# Fitting a minibinder to a charged, partly greasy patch on 3-ketoacyl-ACP reductase

Lysine and arginine make a protein surface chemically ambiguous. Their charged tips invite acidic partners, while their long carbon stems can pack against nonpolar ones. This site on a bacterial 3-ketoacyl-ACP reductase mixed both with hydrophobic residues across helices and strands, leaving open which chemistry a binder should offer where.

Target sequence: MSMQTAQKLAFVTGASGGIGHAIALRLLAEGYAVACGYYAHKASVTELAKAHPTALAVRVDIHSRASICRALKMARAHYGIPVTIVVNNAGIADERPFAAITDAEWDRVLETNLRGAFIVTQEVLHEMQKMGWGRIINIVSIGGQWGGMRQVHYAAAKAGLISFTHSMAKLYSASGITSNAVAPGLVATDMIKKEVRSKHGKAKIASIPIGRLTTPEEVAGTVAFLASDDAASITGQTININGGLLFS

The starting design was an acid-rich, 63-residue minibinder: DLIEDLRDILLQTAKGMTKEEVRERARRLFRALVDDGDGDDDDDDLLNRLLKAVDRDFDDDDD

Modelled complex:
Amino acid sequence: MSMQTAQKLAFVTGASGGIGHAIALRLLAEGYAVACGYYAHKASVTELAKAHPTALAVRVDIHSRASICRALKMARAHYGIPVTIVVNNAGIADERPFAAITDAEWDRVLETNLRGAFIVTQEVLHEMQKMGWGRIINIVSIGGQWGGMRQVHYAAAKAGLISFTHSMAKLYSASGITSNAVAPGLVATDMIKKEVRSKHGKAKIASIPIGRLTTPEEVAGTVAFLASDDAASITGQTININGGLLFS
Amino acid sequence: DLIEDLRDILLQTAKGMTKEEVRERARRLFRALVDDGDGDDDDDDLLNRLLKAVDRDFDDDDD
């Protein structure tokens, strides 16, 4: 397909993390332009941009509307087209006993995992509506579906993001915009791979019905499908990719 | 930190471009981030700082 036809631009937040990096790489492989959003760790995103002419590493602080607006303007100026695929993936997952969660920790987790997605989505909607086409894809968690014993604030933020996904679908489906959530369970990132080699970690893996962790590439494949024209009738949904840990 | 962010994007995409091509892209990116209409003296100063940083990046490539 020539560069003159219907090329679309994706914005992926948290693209330096294991899941975000796999998503950016997969969307590039599908032929999308990808603005790869990072904050503190640019090395993996810079390598991605070197290897792929249609990738751009863009620094973004998702706590700041001004930073998000600047990142989106820079991406639009660079590519000459607006962002119409958004993957809200930036997040933090801190373990904390419920009784020990401070107001500051609570606020930080909600700001990163929920409020950031709200800001990014609000800033891209006008262009999606003008184009009559859009894809909002929110990376949530099985924790947002069933709660978290040591991640109450993270689970609350991810549950809020599921409800936000529903609202975007209700409000904007008539504009050709779909809004979906992807809910992974345990995903094989570099940090998790080290931890699950222990005896306790091996028991966790054995409890997963497929007998292994979900890979970042499997999450990315689901995201790529949801971004495609084939997913035009899927909206307001949460797509579970958890190896059978939860049926919903 | 506008100048640093713009330099980072320009450096990512400067491979194979002439200095003049990078300067023109710098102007385009700068205009996209600031108001289109009437620029003020502060905007002109910021653009000049960006263009000088671009010039230094090209001049320092001799090493």

All structures and binding effects here were model predictions, and experiments might show something different. A script chose the swaps, and each candidate was made from and compared with the best design so far, called the reference.

## Helices 1 and 2 along the target

The first candidate combined Q12Y in binder helix 1 with R25K in helix 2. Neither old residue had assignable contacts, because the starting design had no reliable pose. Carrying these swaps, the binder was predicted to attach less firmly. Its placement stayed uncertain, leaving no structural explanation.

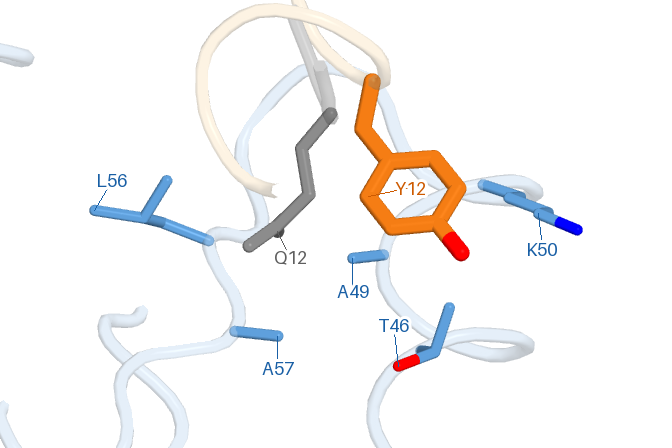
Q12Y, with the old side chain in gray, the new one in orange, and target T46, A49, K50, L56 and A57 in blue. Dashes in these pictures mark polar contacts in a single prediction; only those that persist from model to model count as bonds in the text.

The next candidate paired Q12R with L33I in helix 2, again with no known contacts to lose. In the model, the pair made the binder less sticky. No trustworthy pose emerged, and neither swap could be blamed individually.

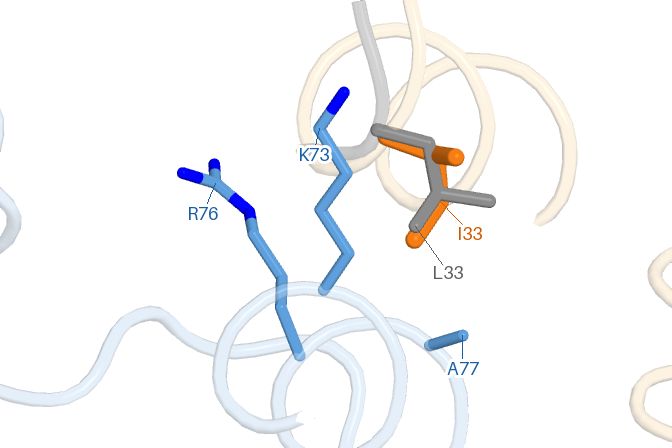
L33I near target K73, R76 and A77, with the old binder laid onto the new pose.

L33V then shortened the same leucine, whose partners were still unknown. This mutant looked like an improvement in the prediction and became the reference. The binder now had a credible pose, with V33 against the target's R70, K73 and M74. A compact nonpolar group probably fitted between the methionine and the basic residues' stems better than leucine had.

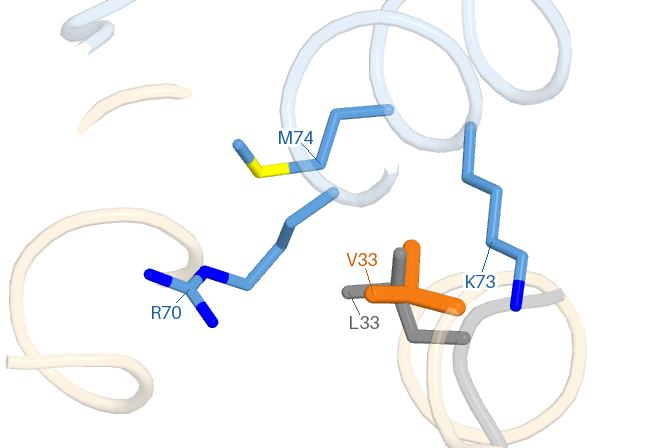
L33V beside target R70, K73 and M74.

I9V and R25L came together. Binder I9, in helix 1, had rested on target L56, and R25 had hydrogen-bonded to target H78. The pair's predicted affinity exceeded that of the reference, so both swaps were kept. V9 met target M74, which binder D5 stopped touching, and L25 had no lasting partner. Binder T13 took up hydrogen bonding to H78. The helices may have settled more comfortably, but the credit could not be divided between the swaps.

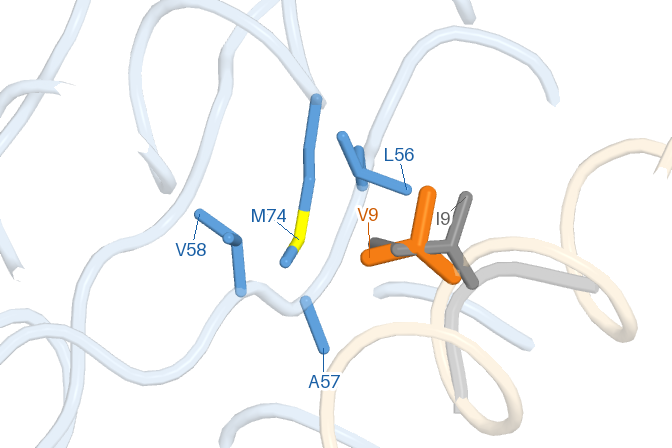
I9V among target L56, A57, V58 and M74.

Q12F replaced a glutamine that lay against target L56 and A57 and hydrogen-bonded to the A57 backbone. With this swap, the binder was expected to hold on far less firmly. It no longer had a dependable pose. Phenylalanine's ring cannot replace that hydrogen bond, which suggested that the glutamine helped fix helix 1 against the strand. The earlier tyrosine and arginine candidates were consistent with this, though both carried second swaps.

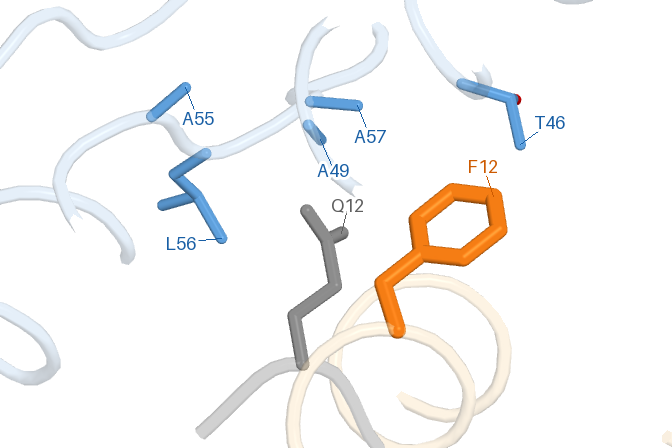
Q12F near target T46, A49, A55, L56 and A57.

## Around the target's R70 and A77

L2D put an acid at the start of helix 1, where leucine had only grazed target R70 and M74. The swap left the modelled binder less sticky. D2 did lie against R70 and form a salt bridge, and binder V9 gained contact with target L56. An exposed salt bridge competes with water, and this one perhaps failed to repay the loss of a larger, uncharged side chain.

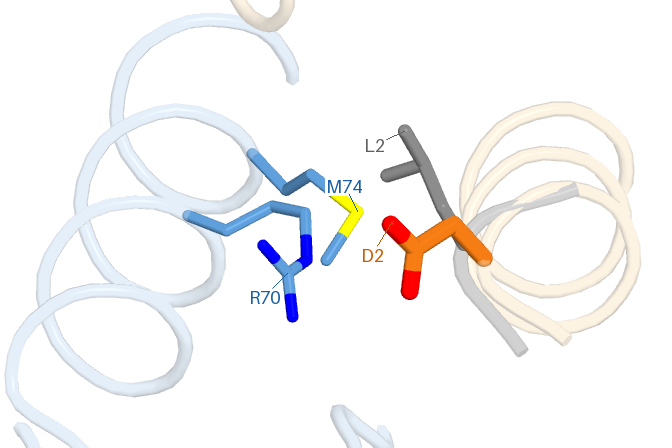
L2D beside target R70 and M74.

A32P changed a helix 2 alanine that brushed target K73 and A77. Frankly, the computed result looked like a large step backward. The pose became uncertain. Proline lacks the backbone NH that a helix needs for hydrogen bonding, so it probably distorted the turn holding binder V33.

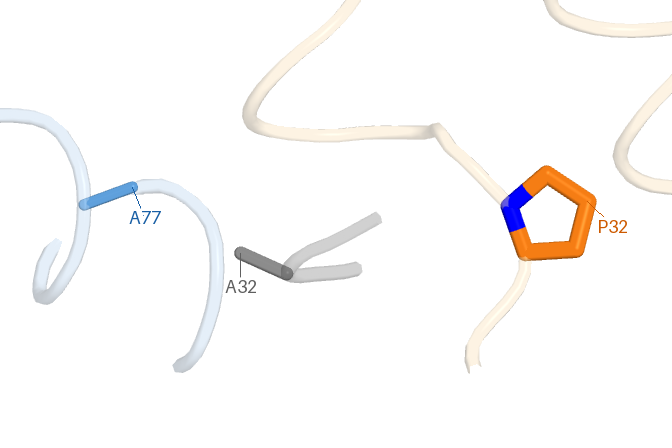
A32P near target A77, with the variant laid onto the earlier design's pose.

L2Y returned to the leucine that skimmed target R70 and M74. Its predicted affinity roughly equalled that of the reference, and leucine stayed. Y2 leaned on R70, while binder V9 added contacts with target L56 and V58, to no net benefit. Taken with the aspartate result, this suggested that position 2 preferred some nonpolar bulk without being particular about shape.

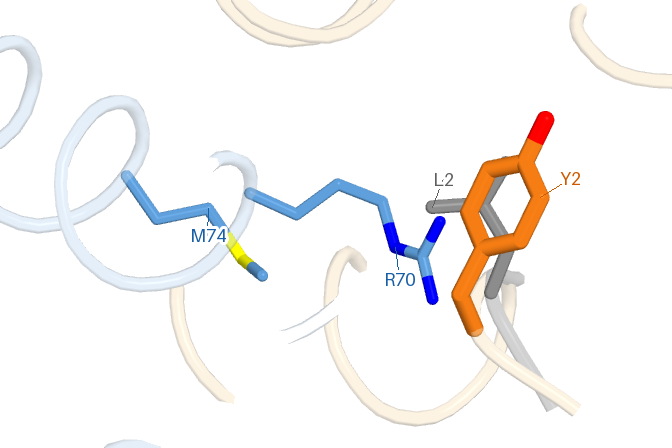
L2Y beside target R70 and M74.

## The helical face and the residues behind it

L10V shortened a helix 1 leucine that had no consistent contact with the target. Carrying it, the binder was predicted to attach more firmly, and the swap joined the reference. V10 had no regular target partner either, so the contacts did not explain the gain. A change in packing within the binder was one possibility.

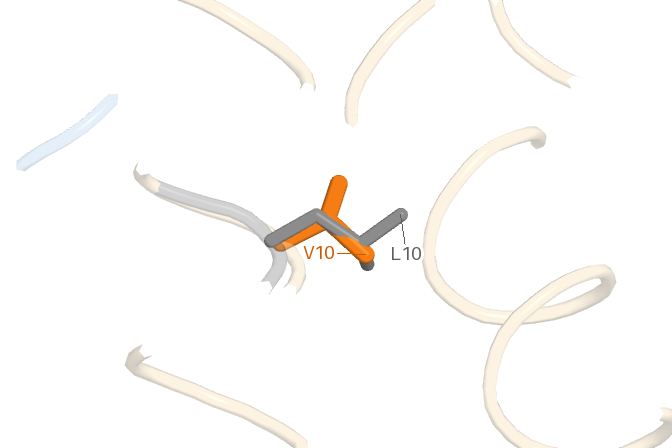
L10V, with no target residue close enough to draw.

L29F enlarged a helix 2 residue that sat on target M74. In the model, it made the binder stickier, and it was carried forward. F29 lay against target A77 and H78 instead. The broad ring probably covered the small alanine and neighboring histidine in a way that leucine could not.

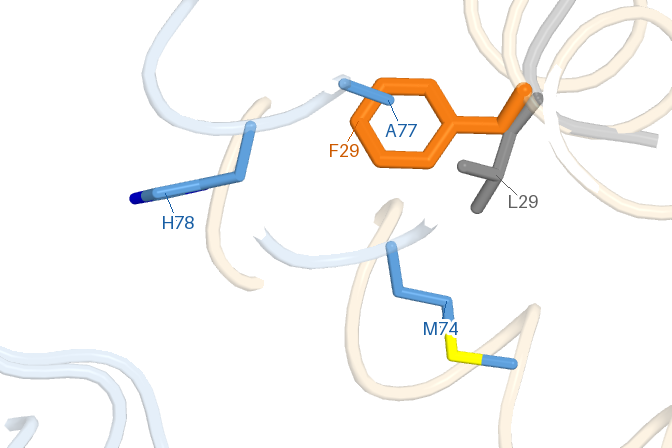
L29F with target M74, A77 and H78.

V33E introduced an acid where valine had nestled against target R70, K73 and M74. The mutant looked like a major setback in the prediction. E33 touched R70 and formed a salt bridge with it, but the packing on K73 and M74 was gone. Despite the surrounding positive charge, this spot apparently called for a short hydrophobic group, and partly burying a carboxylate may have added a cost.

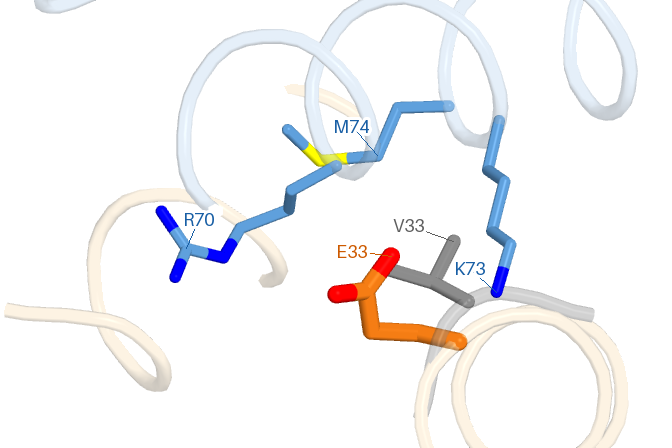
V33E beside target R70, K73 and M74.

## The binder's periphery

R7A trimmed a helix 1 arginine with no persistent target partner. The computed affinity about matched that of the reference, and the swap was set aside. A7 also stayed clear of the target, suggesting that this charge mattered little to the interface.

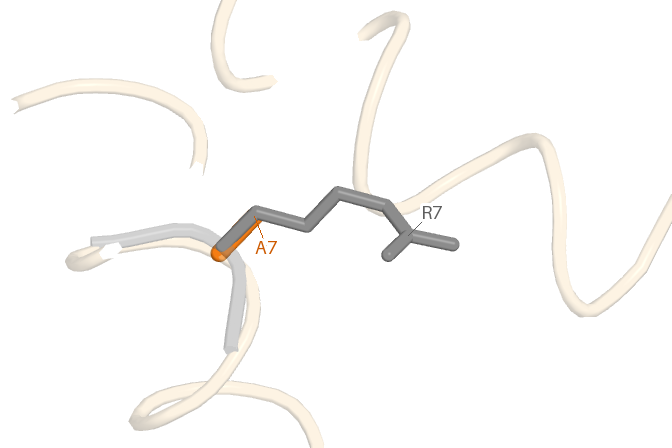
R7A, with no target residue near enough to show.

R49A in binder helix 3 came with D63Q at the end of the tail, and neither old residue had engaged the target steadily. With both, the binder was expected to attach about as firmly as before, so neither was kept. The new residues found no partners, as would fit positions outside the interface.

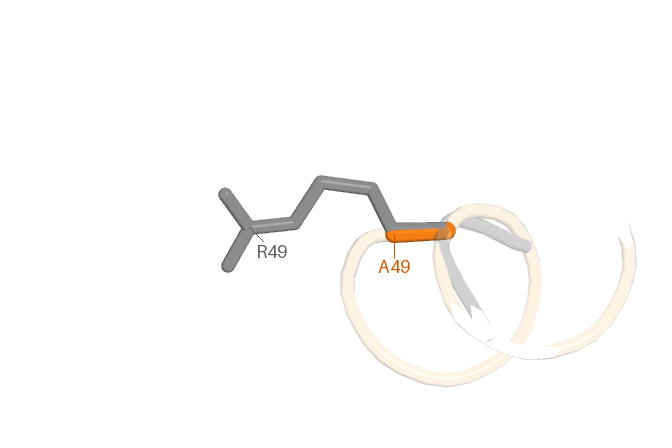
R49A, with no target residue within drawing range.

D61A removed an acid from the tail, where it had no stable hold on the target. The modelled binder became no more or less sticky, and the reference stood. A61 made no lasting contact either, so the target's basic residues did not seem to depend on this particular charge.

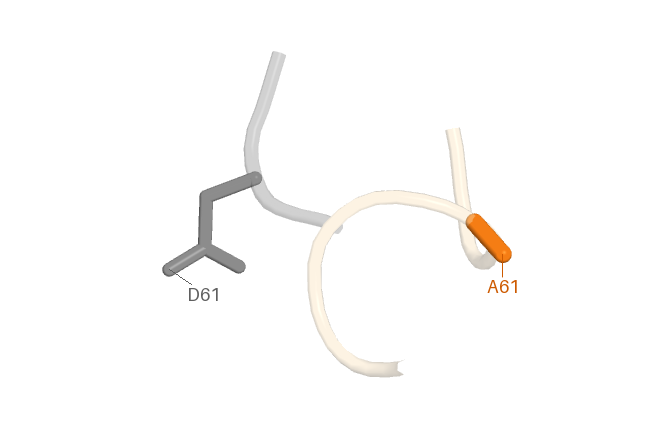
D61A, with the old binder laid onto the new pose and no target residue close enough to draw.

L11M altered a helix 1 leucine that had no regular contact with the target. The prediction looked like a wash, and leucine remained. M11 likewise went unpartnered, and one similarly sized nonpolar side chain presumably served as well as the other.

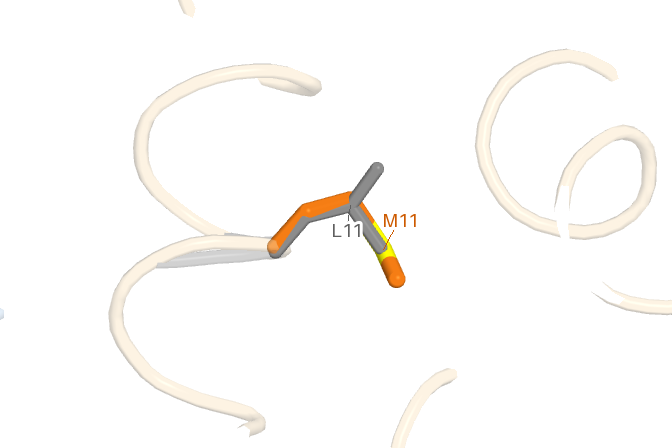
L11M, with no target residue near enough to appear.

## The region of the target's H78, and binder helix 3

F29S exchanged the ring lying on target A77 and H78 for a small polar group. Its predicted affinity trailed far behind that of the reference. S29 kept no steady contact with the target. The order of phenylalanine, then leucine, then serine suggested that this position rewarded a broad nonpolar surface.

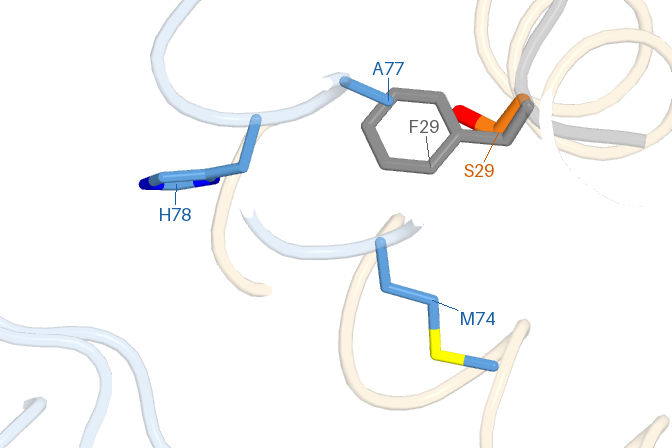
F29S with target M74, A77 and H78.

L25R restored the original arginine, alongside D42E in binder helix 3. Neither outgoing residue had a consistent target partner. Carrying the pair, the binder was predicted to attach less firmly. R25 only brushed target H78, and E42 had no lasting contact. Binder F29 gained target M74, but T13 lost its hydrogen bond to H78, V9 left target L56, and V33 left target K73. Arginine may have competed with T13 for the histidine, echoing the earlier R25L candidate, although position 25 was never changed alone.

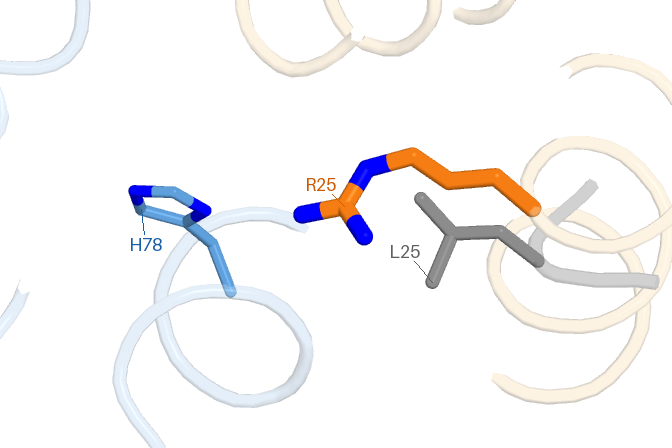
L25R near target H78.

F58Y added a hydroxyl to a helix 3 ring with no sustained target contact. In the model, the binder stayed about equally sticky, and the swap was dropped. Y58 remained unengaged. Elsewhere, binder D5 touched target M74 and binder R7 approached the like-charged target K42, small shifts that may have cancelled or simply mattered little.

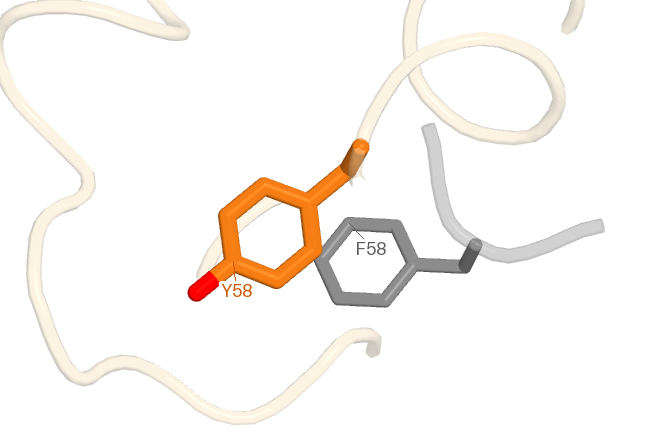
F58Y, with the old binder laid onto the new pose and no target residue close enough to draw.

## The whole interface

The best design carried I9V, L10V, R25L, L29F and L33V. It was predicted to bind far better than the start, with a confidently placed interface.

Final sequence: DLIEDLRDVVLQTAKGMTKEEVRELARRFFRAVVDDGDGDDDDDDLLNRLLKAVDRDFDDDDD

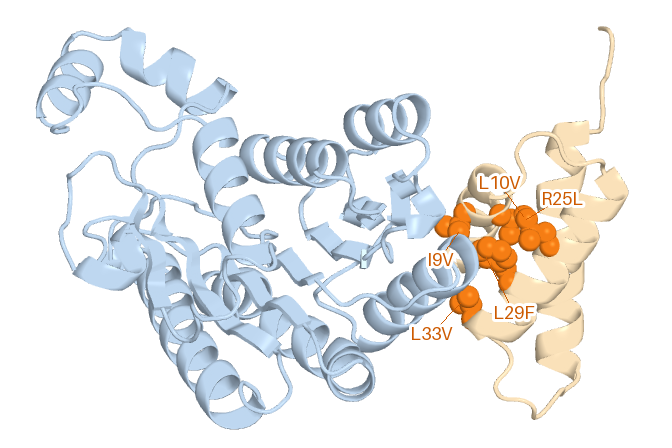
The final complex, with the target in pale blue, the binder in pale orange, and side chains that differ from the start as orange spheres.

The predictions favored a mostly nonpolar center supplied by binder helices 1 and 2. Position 33 wanted a compact valine against target R70, K73 and M74, and position 29 a broad aromatic ring over target A77 and H78. Binder L6 and V9 also covered M74, with V9 reaching target L56. Leucine or tyrosine served at position 2, beside target R70. Valine was favored at 10 for reasons the contacts left open, and leucine at 25 only as part of a pair.

Polar groups completed the modelled interface. Glutamine at binder position 12 hydrogen-bonded to the target's A57 backbone, and binder T13 to target H78. Binder D5 and D8 formed salt bridges with target R59 and K42, respectively, though T13, D5 and D8 were never swapped to test their worth.

The predictions argued against phenylalanine at 12, serine at 29, proline at 32 and, less certainly, arginine at 25. They also disfavored acids at 2 and 33, even though each made a salt bridge with target R70. Around that arginine, they favored nonpolar packing over charge pairing.